# Designing a minibinder against SepF

A tyrosine stands out from one helix of the target, the bacterial cell division protein SepF from Oscillospiraceae, and a helical binder of 68 residues is modelled against it. All structures and changes in binding here are predictions; none is measured.

Target sequence: MDRQMYSAASSDNMRPRIVICAPDRLEQTEDIVDQLQSGSSVLLNLGTSRRDIARRLLDFIAGVAYHNDNQVRRVAPSAYLILPYDAEVEADGYDDRYCG

Starting binder: SLEALKELKKKEAEKFKEILSRIKDPELREKYIEAILKGSEKERAKILGYIFMEDGVYPEVFEEILNQ

The predicted pose of the binder on its target:
């Protein structure tokens, strides 16, 4: 029996993963953390949650991002972009990039 | 194990000492120390998330982002 080994490797290893998250409960942070720890970027949309919950969500994710040296950037009144430490970002107005 | 952690994370030790000095809840402080010493990277990240959320402890660089 002949088994052929082959590589299906993509030639595009530089494709970023961006996950758009609109959480409104603290329990939803587990999935967001999993995305961040796997190297994905997260667009955190807090516009659909109550303000008190949104603040707790933001504080929690900021702590995770600080541990990872993620870049954190406010991109709209209730939306934040969390990026790997080495992501290149060009922004008009705000440069809140944090790198360790 | 403690000695290895100190050697590998000497630069990050200052970051963790800064956070530790600001934690108000002694139970959370002990939990953070334990996570630094023996937790996985995911566990350490989550504990720091809890600290920011529960104690309002975060570095100055985050204050503008979080308080806007």
């Amino acid at each position: 029996m002949d088994r052929q080994m082959y590589s299906a490797a993509s030639s595009d290893n530089m494709r970023p993963r961006i996950v758009i998250c609109a959480p409104d409960r603290l329990e939803q942070t587990e999935d967001i953390v999993d995305q961040l720890q796997s190297g994905s970027s997260v667009l955190l949309n807090l516009g659909t949650s109550r303000r008190d919950i949104a603040r707790r969500l933001l504080d929690f994710i900021a702590g995770v991002a600080y541990h990872n040296d993620n870049q954190v950037r406010r991109v709209a009144p209730s939306a934040y972009l969390i990026l790997p430490y080495d992501a290149e970002v060009e922004a008009d107005g705000y440069d809140d990039r944090y790198c360790g | 194990s403690l000695e290895a952690l100190k050697e590998l994370k000497k630069k990050e030790a200052e970051k963790f000492k800064e956070i530790l000095s600001r934690i108000k809840d002694p139970e959370l402080r002990e939990k953070y120390i334990e996570a630094i010493l023996k937790g996985s990277e995911k566990e350490r990240a989550k504990i720091l998330g809890y600290i920011f959320m529960e104690d309002g402890v975060y570095p100055e660089v985050f204050e503008e982002i979080l308080n806007q």

That tyrosine is the target's Y66, met by binder K15, I19, L48, F52, P59 and F62. Each design mutates the reference, the best binder so far, and is compared with it. Mutations always belong to the binder.

## The central helix and the strand edge

G49->L replaces a glycine that just grazes target D59, F60, G63 and V64. Predicted affinity comes out far behind the reference, here the starting binder. The model cannot place this variant reliably. The helices probably approach too closely here to admit a leucine.

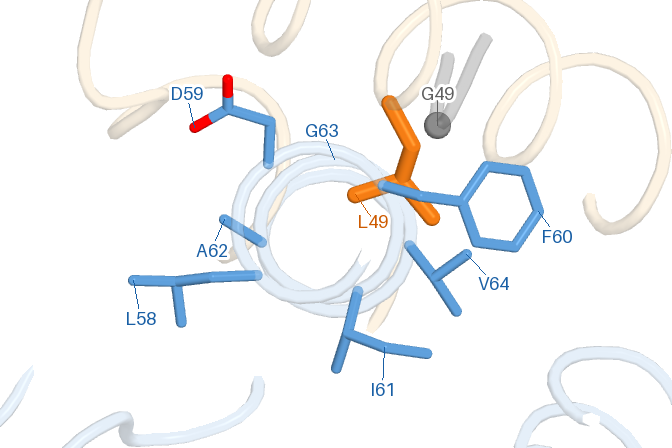
G49->L overlaid on the reference pose near target D59, F60, G63 and V64, with the old side chain gray, the new one orange and target residues blue. These views use one predicted model apiece and draw its polar contacts as dashes; the discussion ignores those that don't recur across predictions.

G39->A changes a loop residue with no lasting target contact, and I65->N removes an isoleucine resting on target V72 and Y80. The binder is predicted to bind more readily, and this design becomes the reference. A39 stays off the target, while N65 lies against target Y98. Target H67 gains binder E12 and F16 as partners and loses E41 and R44. The gain may come from this rearrangement, but neither mutation can be credited alone.

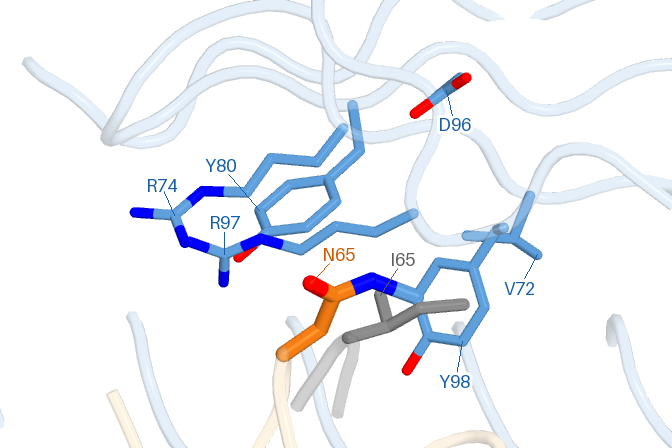
I65->N among target V72, R74, Y80 and Y98.

## The charged rim

E54->T removes a salt bridge to target R56. The prediction is for much looser binding, so the reference stands. No dependable pose emerges. Losing the charge may contribute, as may threonine's poor fit in helices, but the contacts cannot settle the cause.

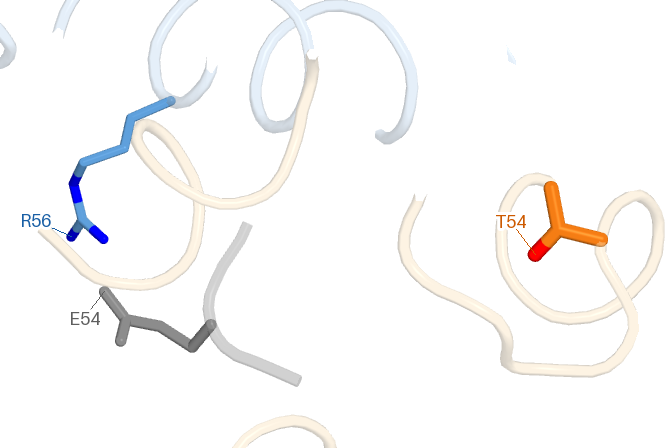
E54->T overlaid on the reference pose beside target R56.

E12->K reverses the charge of a residue hydrogen-bonded to target H67, and M53->L shortens a side chain touching target L26, R56 and F60. Computed affinity falls behind, and both are dropped. K12 bonds to the backbone of H67, while L53 keeps only R56, and binder E54 loses its salt bridge. Leucine may lack the reach for this patch, though K12 could share the blame.

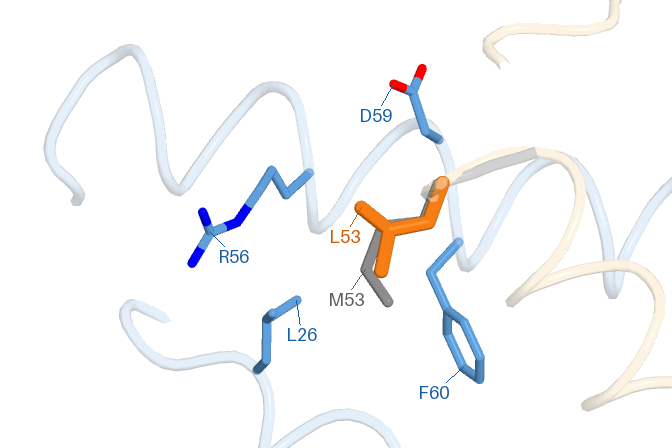
M53->L beside target L26, R56, D59 and F60.

K46->R alters a lysine that pairs with target E30 and lies over V33 and F60; E64->R alters a residue with no stable target contact. The binder is expected to bind about as before, and the reference is kept. R46 retains the hydrophobic contacts and pairs with target D34 instead, while R64 stays free. One acidic partner seems to serve about as well as another.

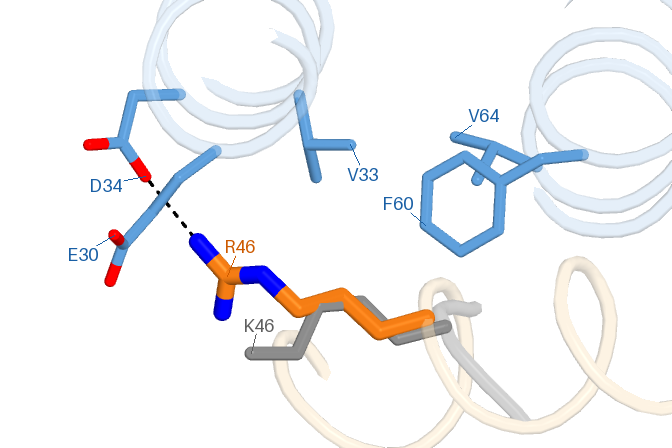
K46->R near target E30, V33, D34 and F60.

K46->L removes that lysine's charge, and L66->Y enlarges a binder residue seated on target L58 and A62. Modelled binding is about as tight, so neither is carried forward. L46 still covers V33 and F60 without a salt bridge. The binder's new tyrosine touches target R55 and L58 and hydrogen-bonds to D59. Hydrophobic contact may be what matters at 46, unless the tyrosine is offsetting a loss.

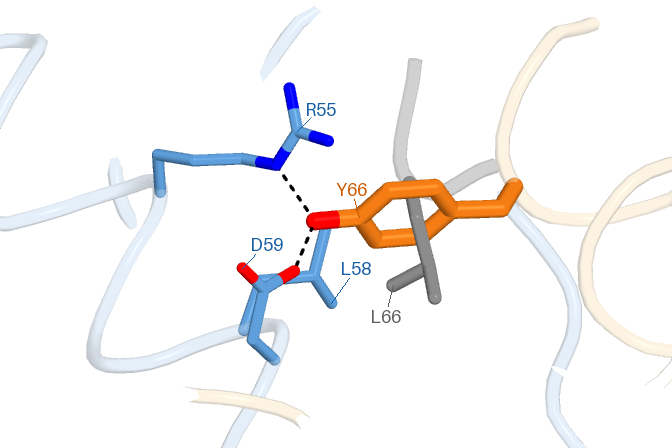
L66->Y near target R55, L58 and D59, with the old binder overlaid on the new pose.

## Where the helices meet

G49->E puts an acid at the glycine facing target D59, F60, G63 and V64, and L66->F puts a ring at the leucine touching target L58 and A62. Predicted affinity drops far below the reference, which stays. The complex has no trustworthy arrangement. Since a ring at binder 66 was tolerated in the previous design, crowding at 49 is the likelier cause.

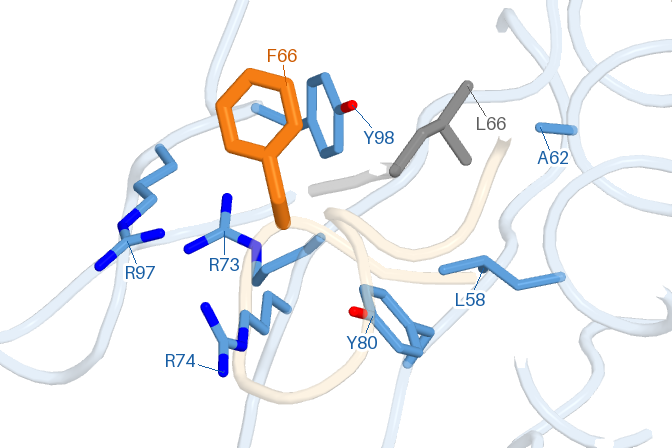
L66->F overlaid on the reference pose near target L58, A62, R74 and Y80.

A45->G trims an alanine touching target H67, and L48->M changes a leucine lying against target G63, Y66 and H67. This binder is predicted to engage the target more readily and becomes the reference. M48 keeps the same partners, G45 skims target Q37, G63, V64 and H67, and binder K42 gains a backbone hydrogen bond with Q37. Less bulk and a more flexible side chain may let the helices settle together, though their effects are not separated. The E54 salt bridge disappears here, so it is apparently dispensable.

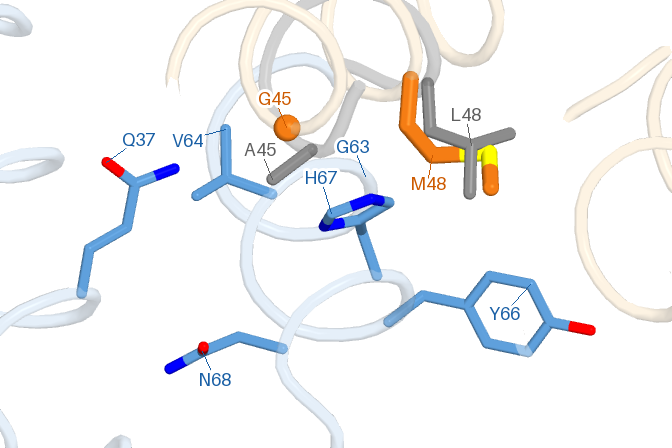
L48->M and A45->G near target Q37, G63, V64, Y66 and H67.

G49->T adds a small branched side chain opposite target D59, F60, G63 and V64, and Q68->M changes the terminal residue, which only brushes target R74. The model predicts a much weaker hold, and both are discarded. It finds no convincing pose. Even threonine seems too large for 49, although M68 is not tested alone.

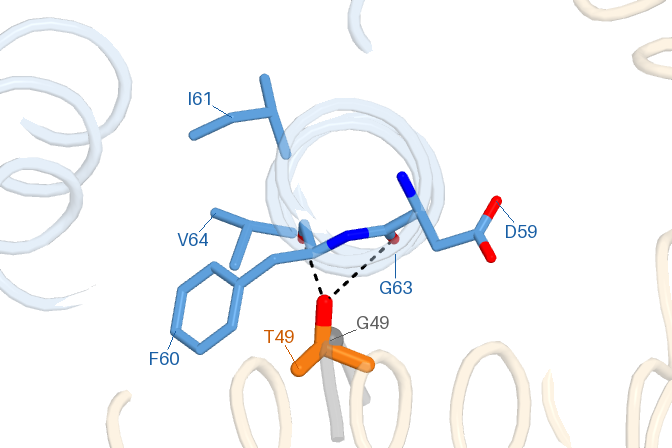
G49->T near target D59, F60, G63 and V64.

## The strand edge and the flanks of the helix

N65->V replaces an asparagine that now makes only glancing contact with target C99. Computed affinity comes out ahead, making this the reference. V65 rests on target V72 and Y80, as the starting isoleucine did, and salt bridges return between binder K42 and target E30 and between binder E54 and target R56. A compact nonpolar group probably covers this strand surface better than an amide. Valine and isoleucine are never compared directly.

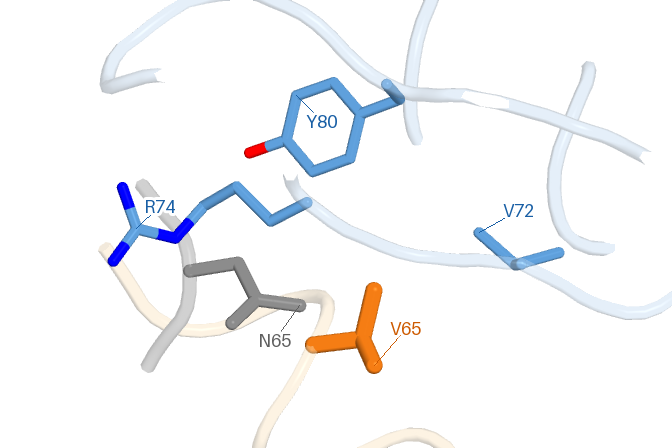
N65->V beside target V72, R74 and Y80, with the old binder overlaid on the new pose.

K15->I replaces a lysine that lies along target Y66, hydrogen-bonds to its backbone and pairs with D69; N67->E changes a residue in faint contact with target R55. The binder is predicted to bind far less readily, and the reference holds. I15 keeps only the nonpolar contact with Y66, E67 finds no steady partner, and the binder shifts. The lysine's amine probably helps fix its position, though E67 may also matter.

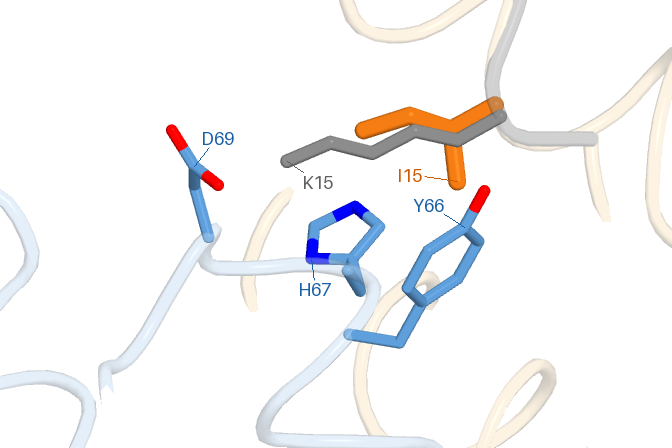
K15->I near target Y66, H67 and D69.

K11->T removes another salt bridge to target D69, and M53->W enlarges the residue over target L26, R56 and F60. Binding is expected to be looser, so neither is kept. T11 has no lasting contact. W53 keeps methionine's partners, but binder E54 loses its bridge to R56. The missing charge at 11 or the rigid ring at 53 could be responsible.

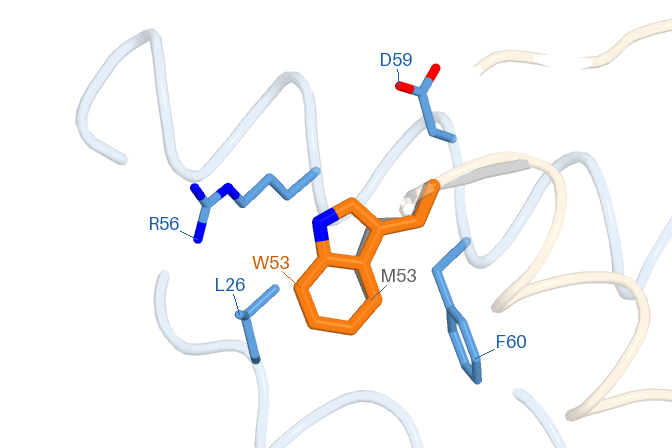
M53->W beside target L26, R56, D59 and F60.

K15->N shortens the lysine serving target Y66 and D69, and M48->G strips the side chain covering target G63, Y66 and H67. Predicted affinity trails far behind, leaving the reference unchanged. The binder's placement becomes uncertain. Both mutations withdraw support from the target's tyrosine, which plausibly explains the size of the loss.

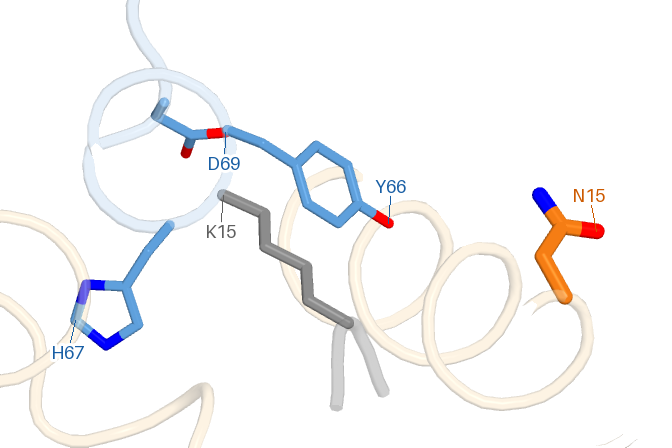
K15->N overlaid on the reference pose near target Y66, H67 and D69.

## Along the target's R55 to H67 helix

G49->D brings an acid close to target D59, F60, G63 and V64. L66->K charges a residue that touches target L58 and A62 and makes a backbone hydrogen bond with R55. The binder is modelled as binding far less readily, and both are dropped. No reliable complex is found. Crowding at 49 fits every substitution tried there, and lysine may also suit the nonpolar patch poorly.

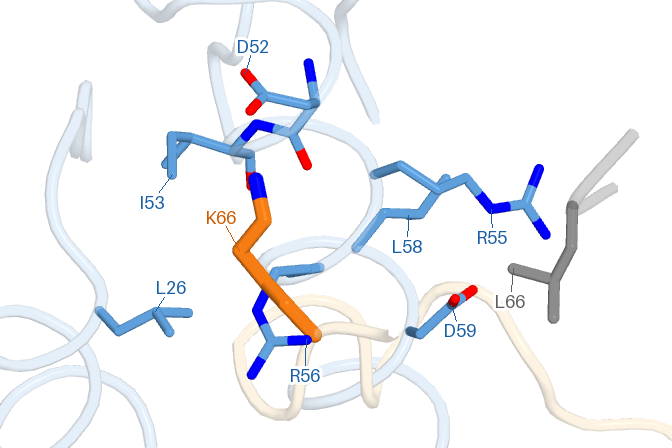
L66->K overlaid on the reference pose near target R55, R56, L58 and D59.

R44->D reverses the charge of a residue that only grazes target H67, and L66->M changes the leucine beside target R55, L58 and A62. The prediction is for much weaker binding, so the reference remains. The pose is unresolved, and the old contacts do little to explain why. Aspartate might destabilize the binder's helix, but the mutations cannot be separated.

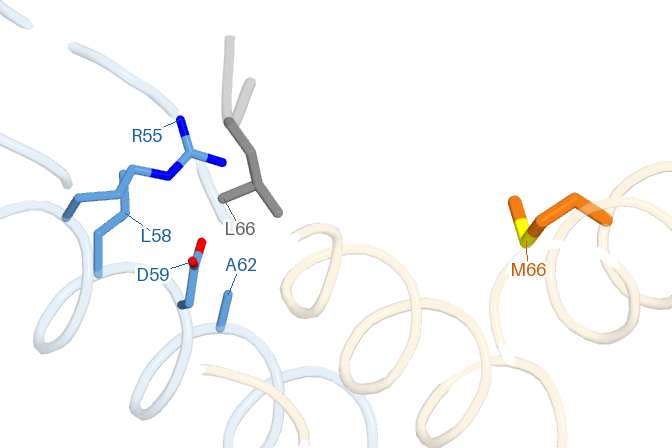
L66->M overlaid on the reference pose near target R55, L58, D59 and A62.

E12->N changes a hydrogen-bonding partner of target H67, and F52->K replaces a ring lying across target D59, A62, G63 and Y66. Computed affinity falls far short, and neither is retained. The model gives no credible placement. A charge in this largely nonpolar spot is the likelier problem, though N12 may contribute.

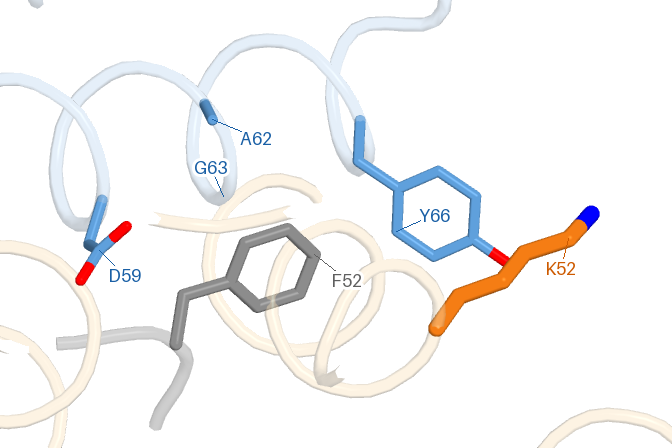
F52->K overlaid on the reference pose near target D59, A62, G63 and Y66.

F52->Y adds only a hydroxyl to the ring covering target D59, A62, G63 and Y66. The binder is predicted to bind far less readily, and the reference stays. Y52 lies against target V33 and F60 instead, and binder K42 loses its salt bridges to target E30 and D34. The original site probably cannot accommodate a polar tip, forcing a different fit.

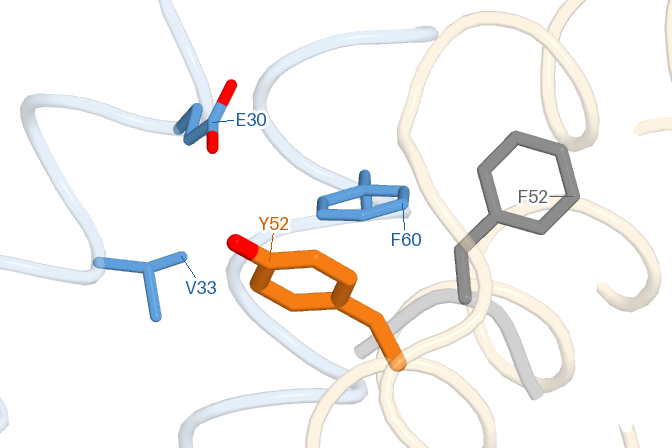
F52->Y near target E30, V33 and F60, with the old binder overlaid on the new pose.

## What SepF wants from a binder

The best design carries G39->A, A45->G, L48->M and I65->V. It has a confidently modelled interface and is predicted to bind far better than the start.

Final binder: SLEALKELKKKEAEKFKEILSRIKDPELREKYIEAILKASEKERGKIMGYIFMEDGVYPEVFEEVLNQ

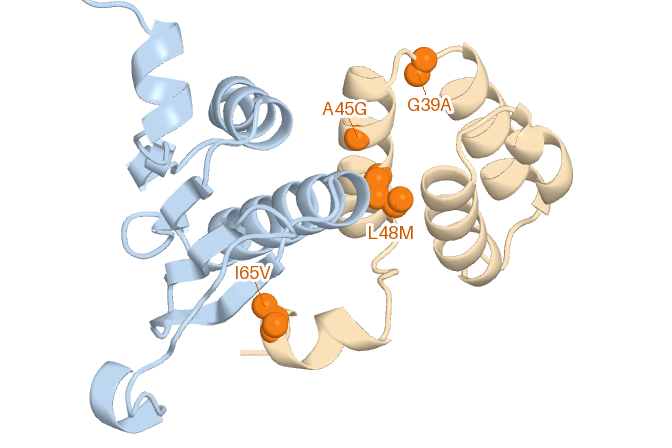
The final complex, with the target pale blue, the binder pale orange and side chains that differ from the start as orange spheres.

The predictions favor a close, mostly nonpolar fit against the target helix bearing G63 and Y66. On the binder, that means glycine at 49 and phenylalanine at 52, both supported by single mutations, with the jointly introduced G45 and M48 alongside. They also favor valine over asparagine at 65, against target V72 and Y80. Binder M53 covers target L26, R56 and F60, and binder L66 covers target L58 and A62, although the evidence at these positions comes from paired mutations.

Around this core, the favored binder keeps K11 and K15 facing target D69, E12 at target H67, K42 near target E30 and D34, and E54 beside target R56. Binder 46 appears more tolerant, provided it covers target V33 and F60. The predictions argue against added bulk at 49, polar groups at 52, threonine at 54, and stripping away the side chains that surround the target's Y66.